Engineer: How does the starting antibody Fv sit on its target, an HTH ArsR-type domain-containing protein from Subtercola?

Target: MSVSLVGHGDDYAAARAYRALGATSTRVEILRLVLASGEVSAAELMAALALTRNGVHHHLRALTDDGLLLERHTTHPRGSGPITYWRADPDEVLTMLEDLTAHVMSAAHLPTP

Starting design: VH: QVQLVQSGAEVKKPGSSVKVSCKASGGTFSSNPISWVRQAPGQGLEWMGWILHLLGMINYAQKFQGRVIITADESSNTAYMELNSLKSEDTAVYYCAKRVSYDDYSGGIKRRVNKLIWGQGTMVTVSS VL: DIVLTQTPLSLPVSLGDQASISCRSSQSLVYSKGNSSLHWYLQKPGQSPKLLIYKASNRASGVPDRFSGSGSGTDFTLKISRVEAEDLGVYFCSQFLYKGRITFGAGTKLELK

Predicted complex (target, then binder):
């Protein structure tokens, strides 16, 4: 993987803001991993983030419901049965980030009392 | 409207380094990836890497891994690309490009269009 | 890695000809609901590239209707129904952020015979 992830947990520019706005750092980490690799399985997220299966599926369901992740159902690469991958459309994730940032910054045009 | 203004042309000797700046105005800075792309004379476009500052993500093309450093300074809305150990084959125009989006209502439904806005390019010439 | 292979690399034409340019991806570019994340740019001499077609078939604002894009998955085509002098230049296909990468095809030079 050629993508460098600068900071982890609390180290990157937006981490504090996400926590303050009610987002979890785990969901942001899932988005970073999916953007970096294209798609992930639940097992890959469990290993990468040290989460339980139920914990991972909780976050995956939320992000999928918000339209940021898409499910892809297929057969395990070794042919051992069904597997689901979650992938991100980068345009949806980046548009969400752009819109959120622009909305927060729109108050910069307000006159001072 | 987003504009990207790059630093001026440079002439460099082999073995040296160059750092090109890209100042963005309009739109959001940290939430959009800024990419660096070069084009040698008469050649195609070659992606070098991108930075998504808000999420702390940096990606380098494998060819440039170890020689390129991409950074961003949010306080000045400026991205930088530094290329080290220059060779004559590094002679090229270096572009920054920022992903932006806008709503397009043509065709009777709302669509979100994503595109790259490109800087004017910075010519870097590496010669003995 | 994703490779975008353009053919032809050079396309000599007379004004008024129909032109057809192919782009083949080494991996499927489908993200959601059949949409393919493949874009076409035109670069005129001495200029930065400009977007013509986004997501395989959608013309960007201000692009004449003589330009059309088609294809899905791995095989994509750009057509110009009647070439005009302002259409001369180099056409690139591109994919954006699939698996964290940006890829350009090698380009197709549309030039006069």
């Amino acid at each position: 993987m050629s993508v460098s992830l600068v900071g982890h947990g609390d180290d990157y520019a937006a981490a504090r803001a996400y926590r303050a706005l009610g987002a979890t750092s785990t969901r942001v980490e899932i988005l970073r991993l999916v953007l970096a690799s294209g798609e992930v399985s639940a097992a890959e997220l469990m290993a990468a983030l040290a989460l339980t299966r139920n914990g991972v599926h909780h976050h995956l369901r939320a992000l999928t419901d918000d339209g940021l992740l898409l499910e892809r159902h297929t057969t395990h690469p070794r042919g051992s049965g069904p597997i689901t991958y979650w992938r991100a459309d980068p345009d949806e994730v980046l548009t969400m980030l752009e819109d959120l940032t622009a909305h927060v910054m729109s108050a910069a045009h307000l006159p001072t009392p | 409207q987003v504009q990207l203004v790059q630093s001026g042309a440079e002439v460099k000797k082999p073995g040296s380094s160059v750092k090109v700046s890209c100042k963005a105005s309009g739109g959001t800075f940290s939430s959009n990836p800024i990419s660096w792309v070069r084009q040698a004379p008469g050649q195609g476009l070659e992606w070098m890497g991108w930075i998504l500052h808000l999420l702390g993500m940096i990606n380098y093309a494998q060819k440039f891994q170890g020689r390129v450093i991409i950074t961003a300074d949010e306080s000045s809305n400026t991205a930088y690309m530094e290329l080290n150990s220059l060779k004559s084959e590094d002679t090229a125009v270096y572009y920054c490009a920022k992903r932006v989006s806008y709503d397009d209502y043509s065709g009777g439904i709302k669509r979100r269009v994503n595109k790259l806005i490109w800087g004017q390019g910075t010519m870097v010439t590496v010669s003995s | 890695d994703i490779v975008l292979t353009q053919t032809p690399l050079s396309l000599p034409v007379s004004l008024g000809d129909q032109a057809s340019i192919s782009c083949r991806s080494s991996q499927s570019l489908v993200y959601s609901k059949g949409n393919s994340s493949l874009h076409w740019y035109l670069q005129k001499p001495g200029q930065s590239p400009k977007l013509l077609i986004y997501k395989a078939s959608n013309r960007a604002s201000g692009v004449p209707d003589r330009f059309s894009g088609s294809g899905s998955g791995t095989d994509f085509t750009l057509k110009i129904s009647r070439v005009e002098a302002e259409d001369l230049g180099v056409y690139f296909c591109s994919q954006f952020l699939y698996k964290g990468r940006i890829t350009f095809g090698a380009g197709t030079k549309l030039e006069l015979k």

Analyst: With each chain numbered sequentially, heavy CDR-H2 pairs its backbone with target S4 and V6 and lies against target L35, L94 and L97. CDR-H3 meets the acidic target residues D91, E98 and D99, while the light chain covers target R87 to D91. Every structure and outcome here comes from computer prediction, not laboratory measurement.

Engineer: The first round is light G100L, at a CDR-L3 glycine that only grazes target L35 and A36. What happens?

Analyst: It is predicted to bind better and becomes the parent sequence. Leucine rests against target L35, probably filling hydrophobic space that glycine leaves empty.

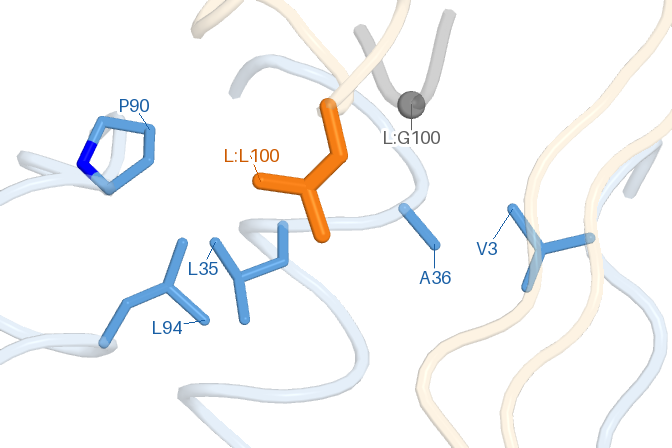
Light G100L near target L35, P90 and L94, with the old side chain gray, the new one orange and target residues blue. In every panel, a dashed line is a polar contact in that particular model; the text goes by what most predictions agree on, which may be fewer bonds.

Engineer: What about light K99Q? That lysine lies against target S37 and G38.

Analyst: The change is expected to reduce affinity, so lysine stays. Glutamine hydrogen-bonds to the backbone of target A36, but that apparently cannot replace the longer lysine's packing. Light K33 also loses its salt bridge to target E92.

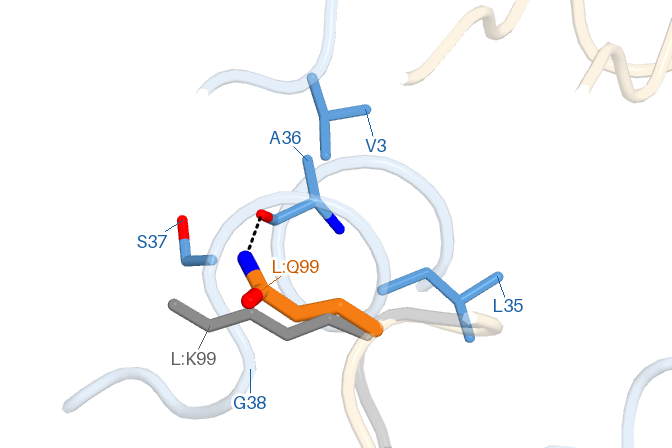
Light K99Q beside target A36, S37 and G38.

Engineer: Light Y31E replaces a CDR-L1 tyrosine resting on target R87, D89 and P90.

Analyst: That is predicted to bind worse and is dropped. The ring's packing is gone, and glutamate sits close to target D89 and D91, which likely repel it.

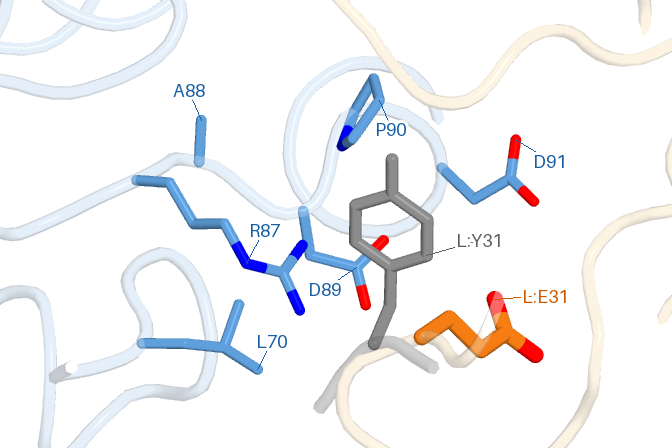
Light Y31E among target R87, D89, P90 and D91.

Engineer: Heavy L54 in CDR-H2 touches target A14 and L97, with a backbone hydrogen bond to A14. How does L54W fare?

Analyst: It is expected to reduce affinity and is not kept. Tryptophan retains those contacts and adds target A13, while light Y31 loses target R87. The local contacts offer no clear explanation.

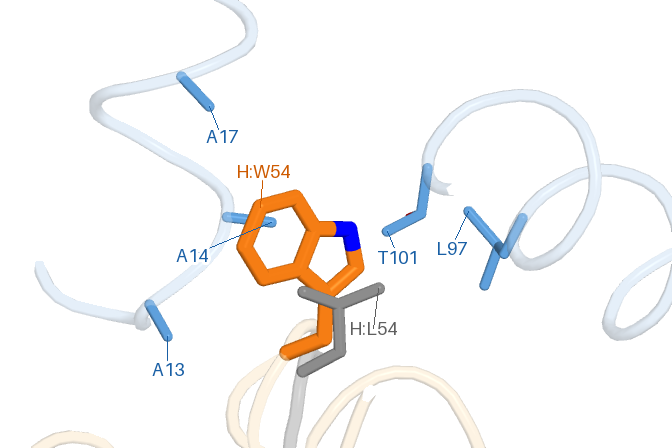
Heavy L54W near target A13, A14 and L97.

Engineer: And heavy S31T, where the CDR-H1 serine touches target L97?

Analyst: Predicted binding is about the same, so the parent sequence stands. Threonine also reaches target E98 and T101, but touching more residues brings no evident gain.

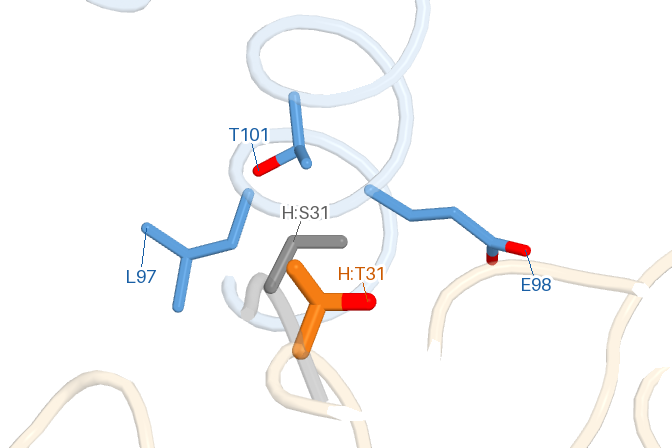
Heavy S31T with target L97, E98 and T101.

Engineer: This round combines heavy L52M, L54I and R112I with light L97F. Heavy L52 touches target L94, heavy L54 touches A14 and L97, heavy R112 pairs with D99, and light L97 meets P90 and D91.

Analyst: The set is predicted to bind far worse and is discarded. The pose moves. Methionine keeps target L94 and phenylalanine keeps P90, but both isoleucines hardly reach the target. Losing the D99 salt bridge and the A14 backbone bond may contribute, though no change is isolated.

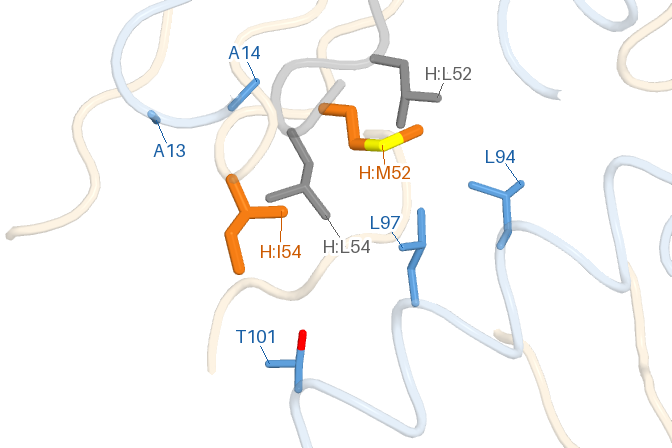
Heavy L54I and L52M near target A14, L94 and L97.

Engineer: Now heavy H53R and L54W come with light S37D and L97D. Heavy H53 skims target A13, and light S37 skims D91. Heavy L54 still holds target A14 and L97, and light L97 holds P90 and D91.

Analyst: Together they are expected to enhance affinity, and all four enter the parent sequence. In a shifted pose, heavy R53 lies on target Y12 and makes a backbone hydrogen bond to R19, while heavy W54 settles against A14, A15 and Y18. Light D97 hardly contacts the target, and light D37 sits near the like charge of target D91, so some changes may be passengers. Tryptophan alone is predicted to bind worse, which suggests its value depends on its surroundings.

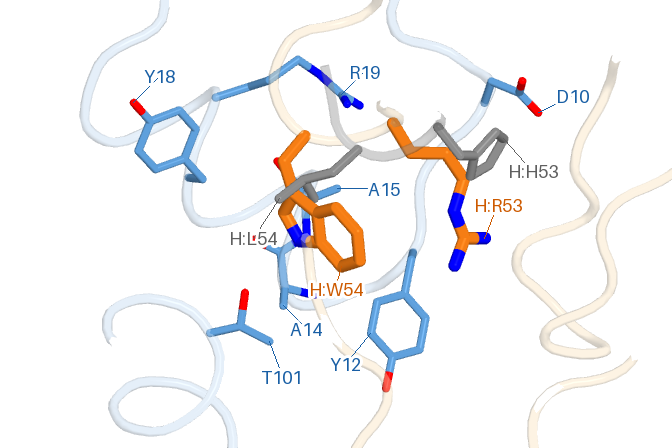
Heavy L54W and H53R with target Y12, A14, A15, Y18 and R19.

Engineer: What of heavy N32Y, W54F, R99Y and V100R together? N32 touches target L94 and E98, W54 has its new seat, and V100 brushes target E98. R99 salt-bridges target D91, hydrogen-bonds T95 and touches L94.

Analyst: This variant is predicted to bind worse and is set aside. Heavy Y99 keeps only target L94, heavy Y32 only E98, and heavy R100 remains peripheral. Heavy F54 trades target A15 and Y18 for L97 and L100. Losing arginine's charge beside target D91 is plausibly costly, but the changes cannot be separated.

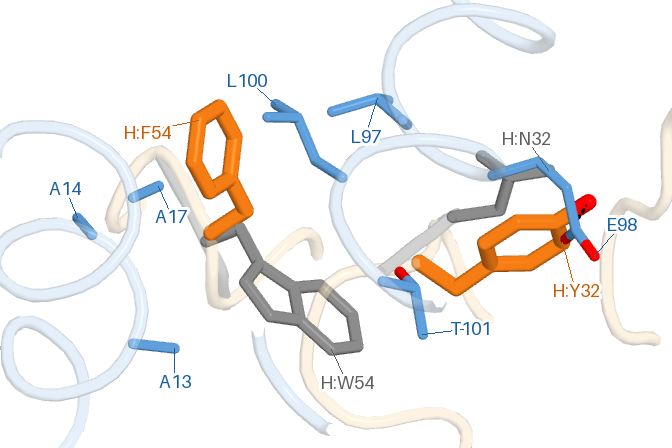
Heavy W54F and N32Y near target A14, L97, E98 and L100.

Engineer: Heavy F29L alters a CDR-H1 residue in glancing contact with target Y12.

Analyst: Affinity is expected to stay roughly level, and phenylalanine remains. Leucine makes no consistent target contact, so this position probably contributes little directly.

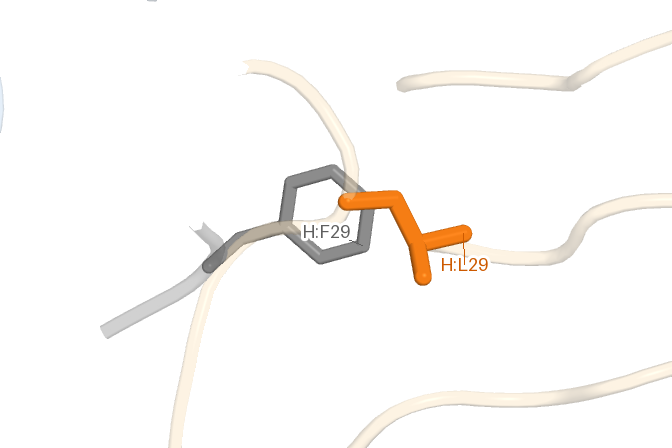
Heavy F29L, with the old binder laid onto the new pose and no target residue near enough to draw.

Engineer: Light L100 now nestles against target L35, P90 and L94. What does L100I do?

Analyst: It is expected to reduce affinity sharply, so leucine stays. Isoleucine touches the same residues, and the contacts alone don't explain so large a drop. Branching next to the backbone may suit this pocket or loop poorly.

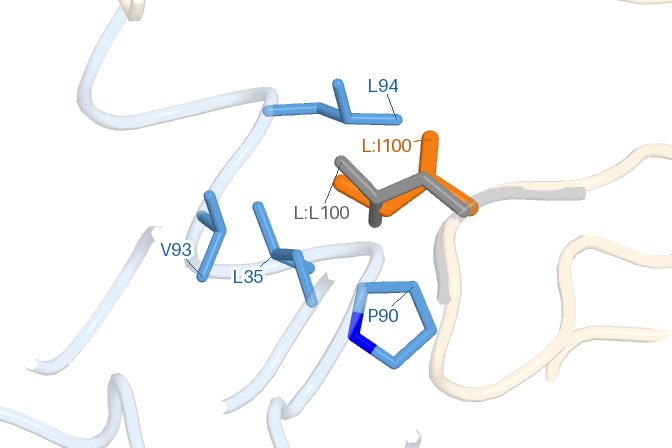
Light L100I against target L35, P90 and L94.

Engineer: Heavy S31 currently touches target L97 and hydrogen-bonds to T101. How about S31N?

Analyst: Predicted affinity is essentially unchanged, and serine is retained. Asparagine also hydrogen-bonds to target T101, so another compact polar residue seems to serve.

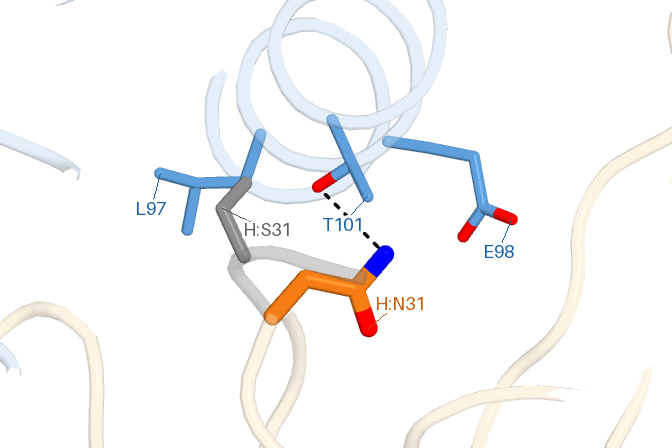
Heavy S31N beside target L97, E98 and T101.

Engineer: And heavy S31K, replacing that same serine beside target L97 and T101?

Analyst: Lysine is predicted to bind far worse and is not adopted. No reliable pose emerges, so its contacts are unknown. A long, charged side chain may not fit where serine, threonine and asparagine do.

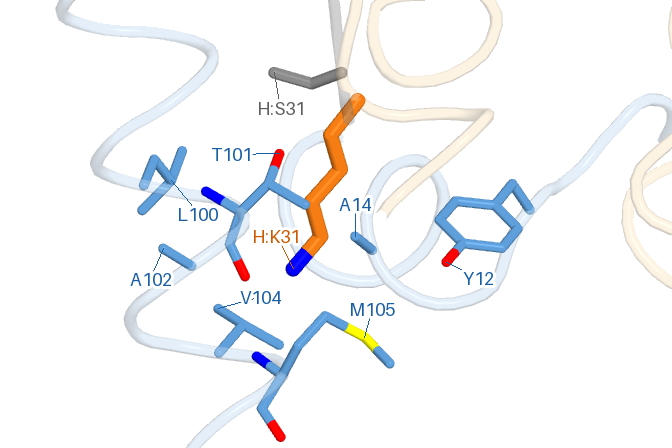
Heavy S31K laid onto the earlier pose, near target L100, T101 and M105.

Engineer: Next are heavy F29Y and I51V with light K55D and L100P. Heavy F29 grazes target Y12, and heavy I51 has no regular contact. Light K55 salt-bridges target D91, and light L100 sits against L35, P90 and L94.

Analyst: A large loss of affinity is expected, and none is kept. The placement is too uncertain to read. Reversing the charge facing target D91 and putting proline in the hydrophobic pocket are both suspects, neither tested alone.

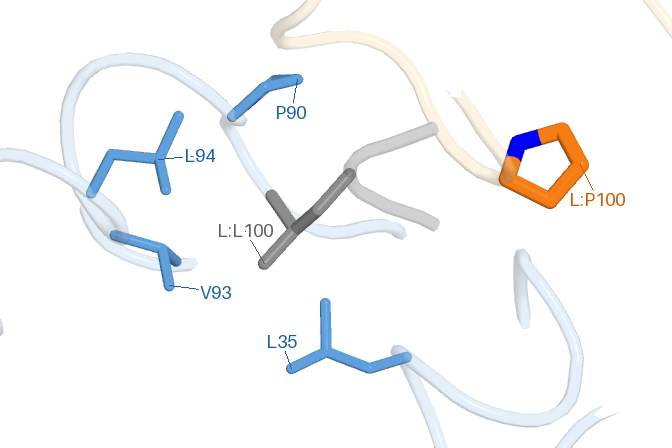
Light L100P laid onto the earlier pose, by target L35, P90 and L94.

Engineer: Heavy S101 in CDR-H3 hydrogen-bonds to target E98 through backbone and side chain. What does S101N give?

Analyst: It is predicted to bind worse, leaving the parent sequence in place. The pose shifts, and asparagine only brushes the target. Heavy R99 loses its bond to target T95, and heavy R112 its salt bridge to D99. The small serine probably helps seat the whole loop.

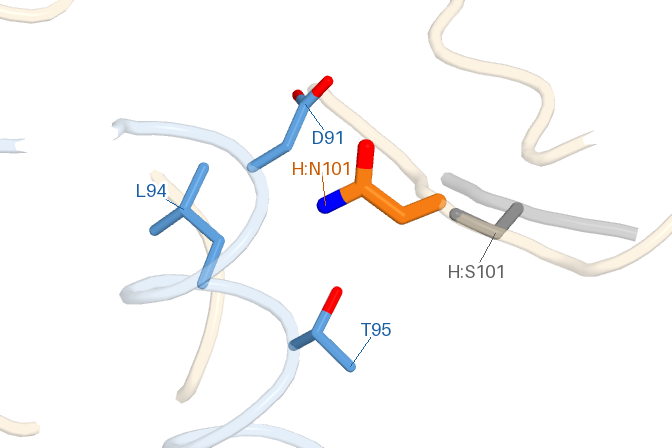
Heavy S101N near target D91, L94 and T95, with the old binder laid onto the new pose.

Engineer: Consider heavy L52K with light Y31R, D97Q and Y98R. Heavy L52 touches target L97, light Y31 covers D89 and P90, and light D97 skims P90. Light Y98 lies on target R87 and P90 and hydrogen-bonds to R87.

Analyst: The combination is predicted to bind much worse and is dropped, with no dependable pose. Placing positive charges beside target L97 and R87 while removing both rings could be responsible, but individual effects are unknown.

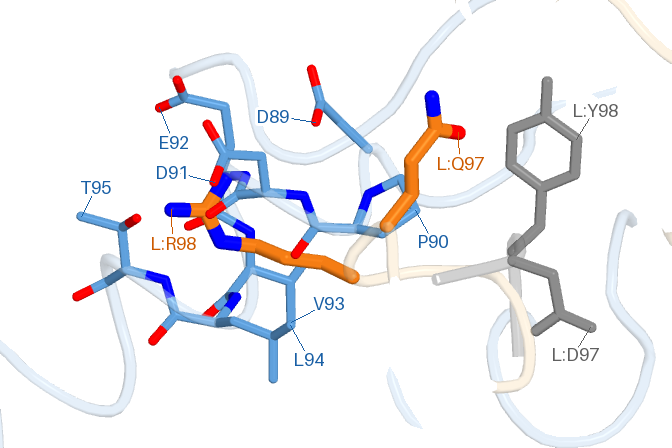
Light Y98R and D97Q laid onto the earlier pose, near target D89, P90 and D91.

Engineer: What about heavy L55A, G56W and N59D with light L100I? Heavy L55 contacts target L31 and R32, G56 pairs backbones with target V6, and N59 touches target V3. Light L100 meets target L35, P90 and L94.

Analyst: These are expected to reduce affinity greatly and are not carried forward. There is no trustworthy pose. Light L100I is already predicted to bind far worse alone, so the heavy changes cannot be judged, although tryptophan might crowd the backbone pairing.

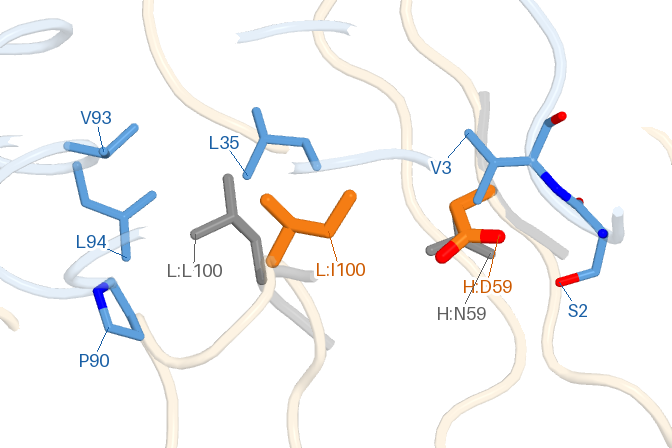
Light L100I and heavy N59D laid onto the earlier pose, near target V3, L35, P90 and L94.

Engineer: Which design comes out best overall?

Analyst: The parent sequence from round seven, carrying heavy H53R and L54W with light S37D, L97D and G100L. It is predicted to bind far better than the start, with a confidently modelled interface.

Final design: VH: QVQLVQSGAEVKKPGSSVKVSCKASGGTFSSNPISWVRQAPGQGLEWMGWILRWLGMINYAQKFQGRVIITADESSNTAYMELNSLKSEDTAVYYCAKRVSYDDYSGGIKRRVNKLIWGQGTMVTVSS VL: DIVLTQTPLSLPVSLGDQASISCRSSQSLVYSKGNSDLHWYLQKPGQSPKLLIYKASNRASGVPDRFSGSGSGTDFTLKISRVEAEDLGVYFCSQFDYKLRITFGAGTKLELK

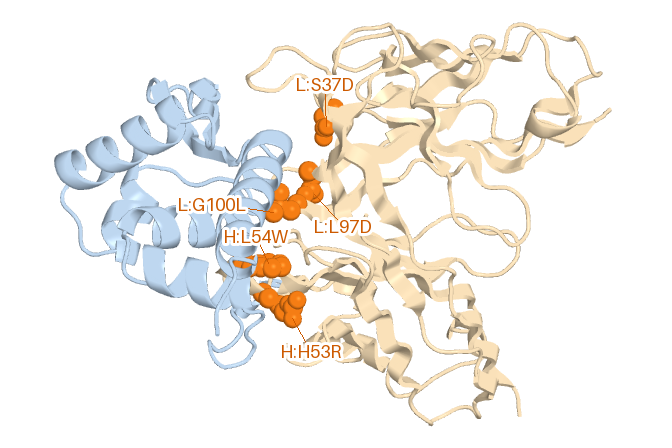
The final complex, with the target pale blue, the binder pale orange and side chains that differ from the start as orange spheres.

Engineer: What does this target want from a binder?

Analyst: The predictions favor leucine at light 100 against target L35, P90 and L94, tyrosine at light 31, lysine at light 99 and serine at heavy 101 facing target E98. Heavy 31 suits a compact polar side chain. Heavy R53 and W54 are favored along target Y12 to R19, though only as part of their combination.

The best model also keeps CDR-H2's backbone pairing with target S4 and V6, and positive charges at heavy 99, heavy 112 and light 55 facing target D91 and D99, although these are never changed singly. The predictions argue against glutamate at light 31, lysine at heavy 31, asparagine at heavy 101, glutamine at light 99, and even the conservative isoleucine at light 100.